A phenylalanine on a loop of the target, with nanobody side chains gathered around it, was the most distinctive residue of this site. It belonged to a DUF1653 domain-containing protein from the Bacillus cereus group.

The target's sequence was: MKYFDMYKHHKGGEYLYFGISIPLQDDEINFTLHGSGLSKVGVAKHEETLETVELYDYFGLQRSGGAGLIFTDTKIPLVIYQSTEDEGEENIWARPVDKFFGPTVLQNGKIGPRFTLKK

The starting nanobody was: QVQLQESGGGLVQAGGSLRLSCAASGRFSSNYIVGWFRKAPGKEREFVAAINWSSGSTYYADSVKGRFAFSRDNAKNTVYLQMNSLKPEDTAVYYCVARERVTSILRFLSSEWYWGQGTQVTVSS

The predicted pose of the binder on its target:
Amino acid sequence: MKYFDMYKHHKGGEYLYFGISIPLQDDEINFTLHGSGLSKVGVAKHEETLETVELYDYFGLQRSGGAGLIFTDTKIPLVIYQSTEDEGEENIWARPVDKFFGPTVLQNGKIGPRFTLKK
Amino acid sequence: QVQLQESGGGLVQAGGSLRLSCAASGRFSSNYIVGWFRKAPGKEREFVAAINWSSGSTYYADSVKGRFAFSRDNAKNTVYLQMNSLKPEDTAVYYCVARERVTSILRFLSSEWYWGQGTQVTVSS
């Protein structure tokens, strides 16, 4: 069984962190698509736009060690995550990396982290 | 735990050929993809070739396309990489890799990657 890091949202929710996606449409990264191709492994919902984000495995670009790399058909990398209250593949979310790890206005009005690693 | 054992590496002159083998300790399921990666000193590990176990479809990195041929023996649970027209830049440790292909993100993230210990291929000029 695989354990995922958990993050606490500044408003109290808890989330499983699945990783940062590699964007297939990134103009600054030249992907050579080999015949070992993309394989769709699921979907996420973009937290800001509510659009569907398709999640891919790309066997030829996987690396040993750690969790498998997630690829998205997007221009920027996204954090892929899910509420600990959801089951199965319900409500898998995608959020820009700078919005996940960056600061927000906390409930006390001060600037602080939007998500904090739990443990 | 699945164990993979590579064999067939060695020293060969440029233009020569070698055949790598990878035998598994168990049978692959129909949804496995099996592949070869290689690691040269000072370089990142790179994809060489893969086969979709159920369909038999094969895939190659551009640098080896037309020179390498990937095949399988389903009865022996073994795959082969025939390497022809070898070049000095093919020198590396070659690793056999296997993994179940899934259509679920949670199963993907919990899937095991099985890596062999590697076999050295050295191509002299």

Every structure and binding outcome here came from prediction, and none was measured. Residues are numbered sequentially along each chain, not by an antibody scheme.

At the start, the nanobody's I33, F37, F47, A50 and W113 surrounded that phenylalanine, target F59. Its CDR3 loop laid I105, L106, F108 and L109 across a largely hydrophobic patch that included target F18, V41 and I70. Each design was made from the best one so far, the baseline, and compared with it.

The first design combined G35A in CDR1 with Y59D in CDR2, and was predicted to weaken binding. The alanine made fuller contact with target F59, while the aspartate lay against target H34 instead of S36. In the nanobody's framework, F37 lost target G60 and F47 lost target H34, which may have outweighed the gain.

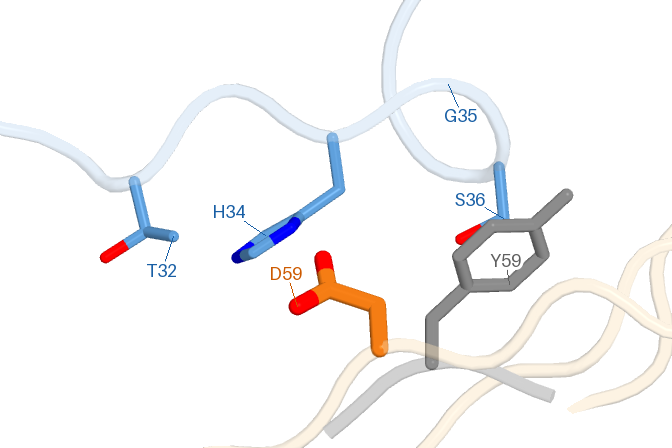
Y59D is shown near target H34 and S36, with the old side chain gray, the new one orange and target residues blue. Here and below, any dashes link polar atoms that lie close in one sampled model; some don't hold up in repeat predictions, and the text doesn't count them.

With I105V and L106H in CDR3, predicted affinity stayed about level, so the baseline stood. The valine kept the backbone hydrogen bonds to target V41 and E89, but rested on target F18 and I92 and no longer on L55 and I70. The histidine stayed against target F18 and added hydrogen bonds to target Q82 and the G88 backbone, suggesting that position 106 could accept a polar residue.

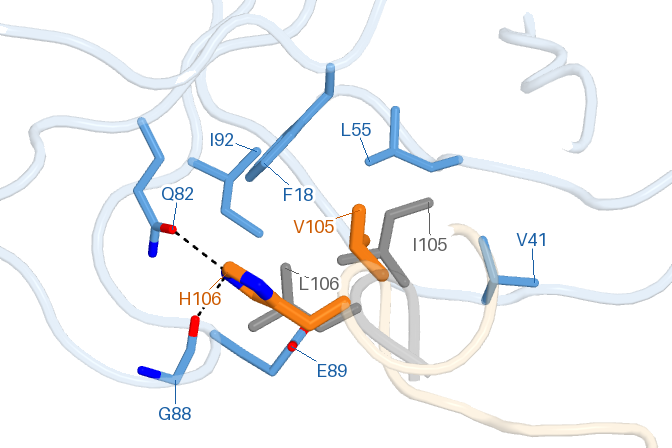
I105V and L106H are shown with target F18, V41, Q82, E89 and I92.

Pairing I105W with W113S was expected to reduce affinity. The new tryptophan reached further across the patch, adding target F18, I80 and I92. The serine, however, gave up target F59 and only grazed Q62, and nanobody R45 and S104 each lost a hydrogen bond. Stripping an aromatic ring from beside target F59 plausibly hurt, though neither substitution was tested alone.

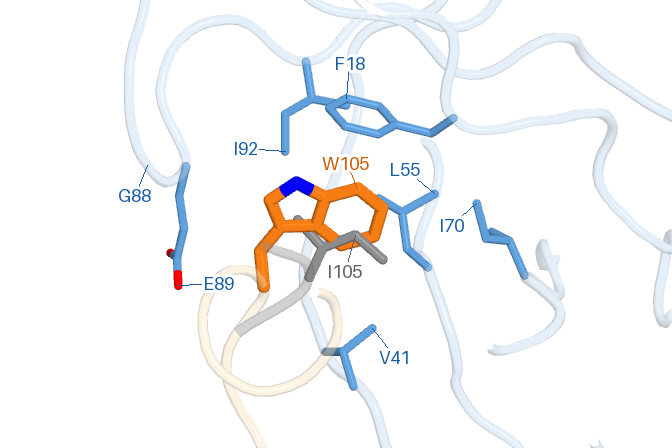
I105W is shown among target F18, V41, L55, I70 and I92.

Next came R99K and F108L, which were predicted to strengthen binding. The lysine preserved the salt bridge to target D57 and also leaned on target F59. The leucine stayed on target V41 and D57, exchanging G68 and L69 for I70. The pose shifted, and nanobody V97 met target F59, so the slimmer side chains may have let the loop settle more comfortably. Both substitutions entered the baseline.

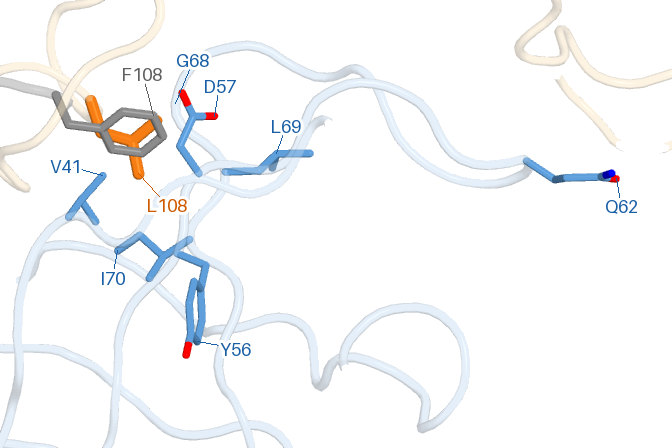
F108L is shown with target V41, D57, G68, L69 and I70.

I33L with W113Y was predicted to be tolerated, without a gain, and was not kept. The leucine touched target F59 as isoleucine had. The tyrosine also held on to that ring, giving up target A67 while forming a hydrogen bond to the backbone of target Y58, apparently an even trade.

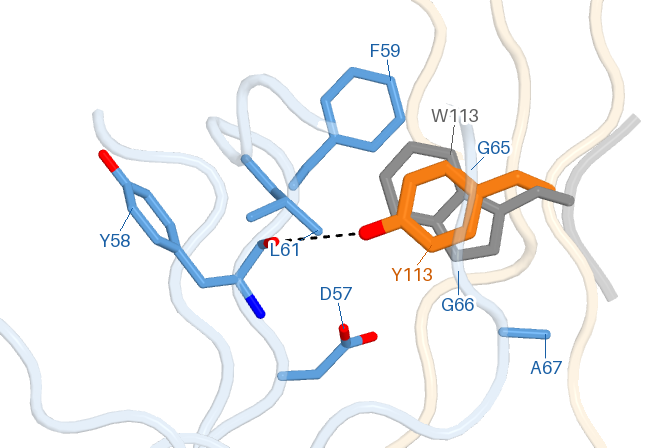
W113Y is shown beside target Y58, F59 and A67.

A design carrying A50M and L108K was, by the model, about as likely to bind as the baseline, which stayed in place. The lysine retained leucine's packing and added a salt bridge to target D57 and a hydrogen bond to the target's L69 backbone. The methionine reached target G37, while nanobody Y59 lost target S36 and G37. That loss, or the cost of taking a charge out of water, may have cancelled the new bonds.

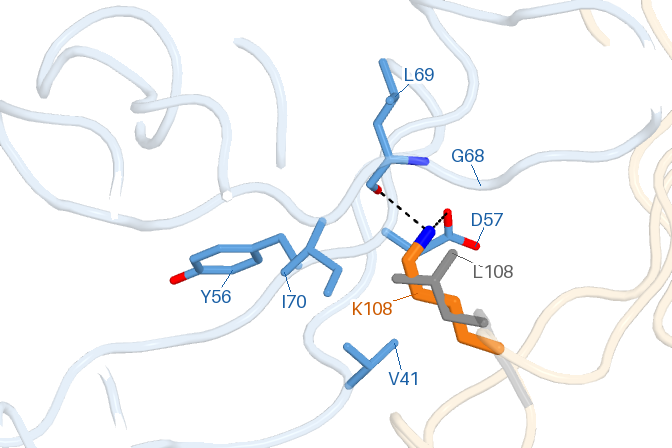
L108K is shown with target V41, D57, L69 and I70.

When I33N was combined with S104G, predicted affinity rose. The asparagine still lay against target F59. The glycine gave up serine's hydrogen bond to target E89 and took over from nanobody I105 the backbone pairing with target V41, perhaps helped by its flexibility. Meanwhile, the nanobody's Y59 gained contact with target H34 and a hydrogen bond to the backbone of target F59. The credit could not be divided, and both substitutions were carried forward.

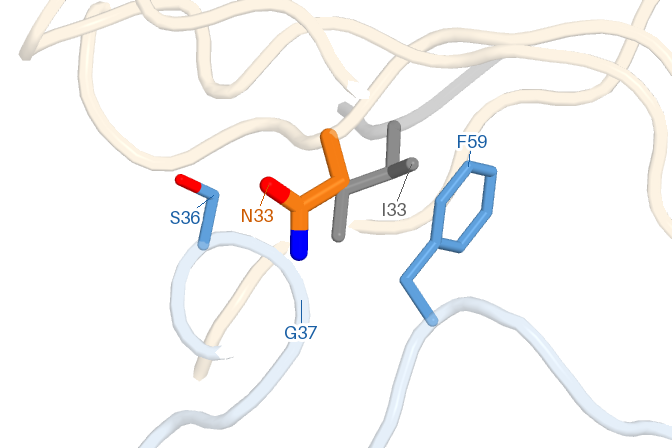
I33N is shown near target S36, G37 and F59.

N33L and W113F together were predicted to be severely damaging. Their own contacts hardly explained it, since both still touched target F59, and the phenylalanine kept target Q62. Nanobody Y59 did lose its hydrogen bond to the target backbone. Leucine at 33 had been tolerated before that bond appeared, so its effect may have depended on context, or the smaller ring at 113 may have been responsible.

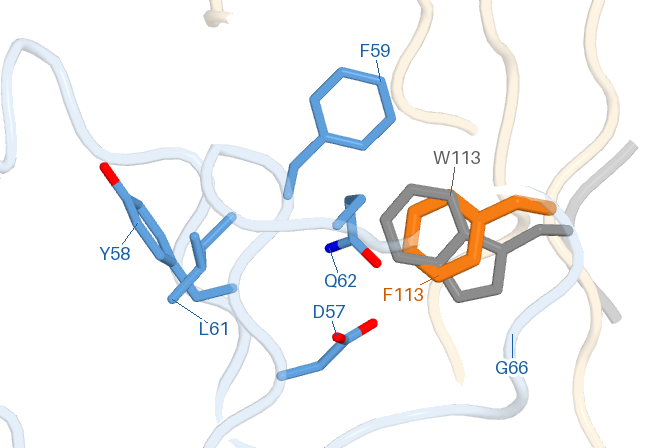
W113F is shown with target Y58, F59 and Q62.

Y59H with T103N left the nanobody less likely to bind, by the model. The histidine kept target H34 and S36 and formed a hydrogen bond to the latter, but lost target G37 and the bond to the target's F59 backbone. Position 103 only skimmed the target before and after, which made the loss of tyrosine's longer reach the likelier cause.

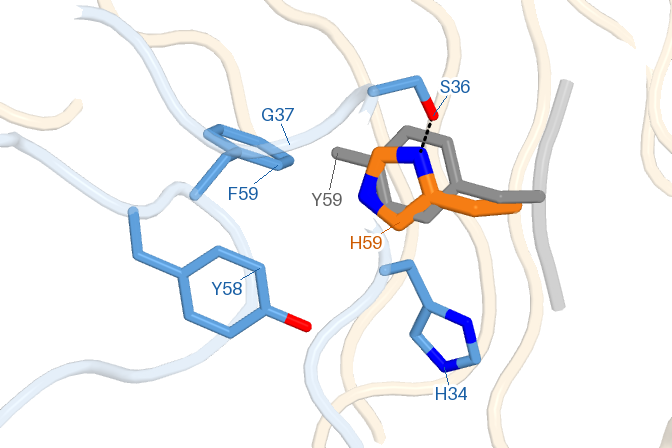
Y59H is shown with target H34, S36, G37 and F59.

The substitutions L106D and L109H were expected to reduce affinity sharply. No reliable pose emerged, so there were no new contacts to inspect. In the baseline, both leucines had covered target F4 and F18, with L109 also reaching target G68 and I70. A carboxylate and a polar ring probably suited that oily surface poorly, and nearby target E89 could have repelled the aspartate.

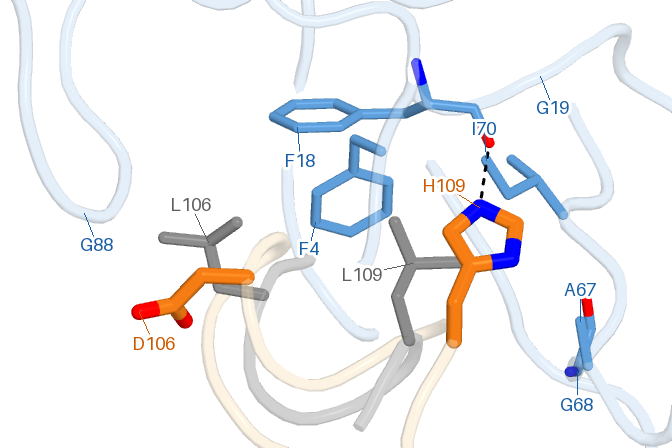
L106D and L109H are shown with target F4, F18, G68 and I70.

For L106V with L108M, predicted affinity was essentially unchanged, and neither was adopted. The valine kept target F18 and traded contact with target F4 for E89. The methionine sat on target V41 and D57 just as leucine had. Both positions seemed to allow some variety in hydrophobic shape.

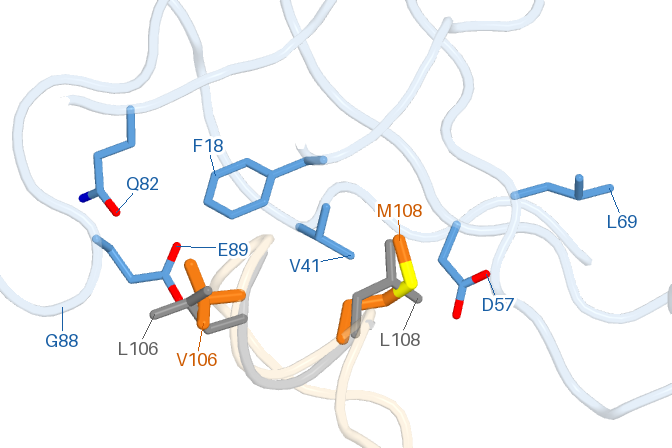
L106V and L108M are shown with target F18, V41, D57 and E89.

The design with N33S and L106R was predicted to be advantageous. The serine maintained contact with target F59. The arginine let go of target F4 and the backbone bond to target E89, but stayed on target F18 and formed a hydrogen bond with target Q82. Its long stem and charged tip may have suited this border between hydrophobic and polar surface. Still, histidine had reached the same glutamine in a design with no gain, so the serine may have mattered too. This became the baseline.

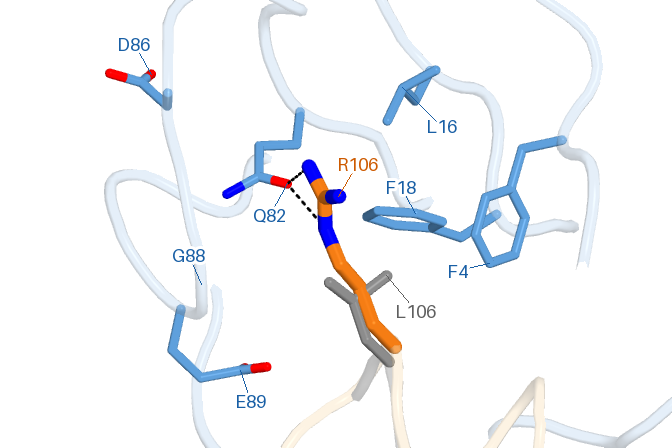
L106R is shown with target F4, F18, Q82 and E89.

With T103I and I105A, predicted affinity fell steeply, and the nanobody could not be placed with confidence. Its T103 had been marginal to the interface, whereas I105 had nestled among target F18, L55, I70 and I92. Since valine had been tolerated there, alanine was probably too short to fill the space, although a cost from T103I could not be excluded.

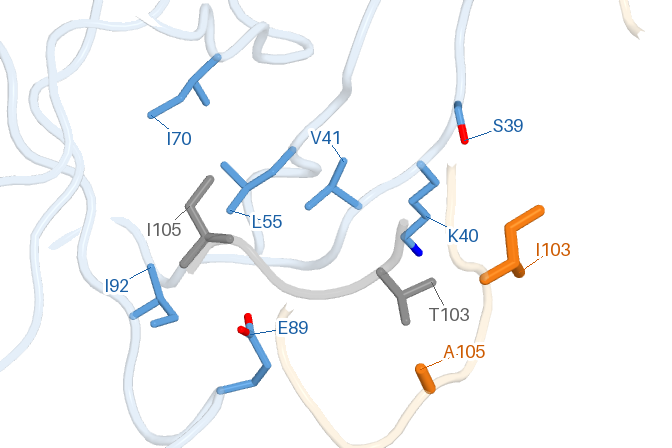
T103I and I105A are laid onto the baseline's pose beside target K40, V41, L55, I70 and I92.

Combining S33L with W113M was predicted to weaken binding. Both positions kept target F59, and the methionine kept target Q62, but nanobody Y59 lost target G37 and its hydrogen bond to the target backbone. That bond had now disappeared in both designs that replaced a polar residue at 33 with leucine, though each had also removed W113.

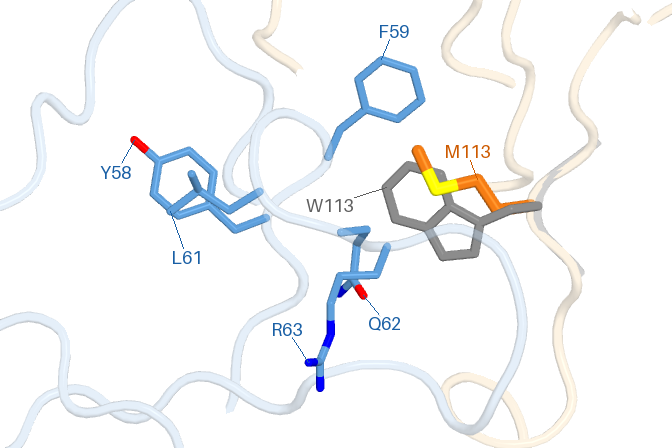
W113M is shown with target F59, L61 and Q62.

G35L with L109I made binding far less likely, by the model. The leucine pressed on target F59, which glycine had scarcely reached, and the isoleucine swapped target G68 for K2. Nanobody F37 lost target F59 and G60, and nanobody F47 lost target H34. This echoed the G35A design, suggesting that a side chain at 35 crowded the target's loop away from those framework rings.

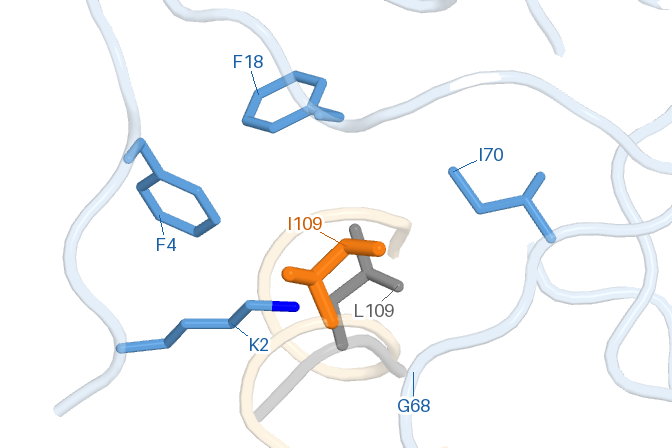
L109I is shown with target K2, F4, F18, G68 and I70.

The best design overall therefore carried I33S, R99K, S104G, L106R and F108L. Its interface was modelled with confidence, and it was predicted to bind far better than the starting nanobody.

Its sequence was: QVQLQESGGGLVQAGGSLRLSCAASGRFSSNYSVGWFRKAPGKEREFVAAINWSSGSTYYADSVKGRFAFSRDNAKNTVYLQMNSLKPEDTAVYYCVAKERVTGIRRLLSSEWYWGQGTQVTVSS

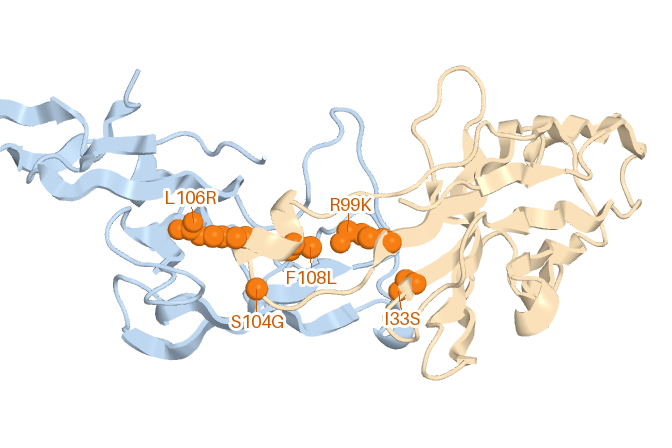
The whole final complex is shown with the target pale blue, the nanobody pale orange and the side chains that differ from the start as orange spheres.

So what did this target want from a binder? Around the target's F59 loop, the predictions favored an aromatic cradle of nanobody F37, F47, Y59 and W113, with the tyrosine bonded to the target backbone. They favored glycine at 35 and a small polar residue at 33. Along CDR3, they favored lysine at 99 against target D57, glycine at 104 against the target's V41 backbone, and medium-sized hydrophobic side chains at 105, 108 and 109. At 106, they favored an arginine spanning target F18 and Q82.

Because substitutions came in pairs, these preferences remained inferences, as did the things to avoid: a side chain at 35, a shorter residue at 59, alanine at 105, aspartate at 106 together with histidine at 109, and replacing W113, where only tyrosine appeared in a tolerated design. Above all, the predictions favored keeping both the target's phenylalanine loop and its hydrophobic patch covered.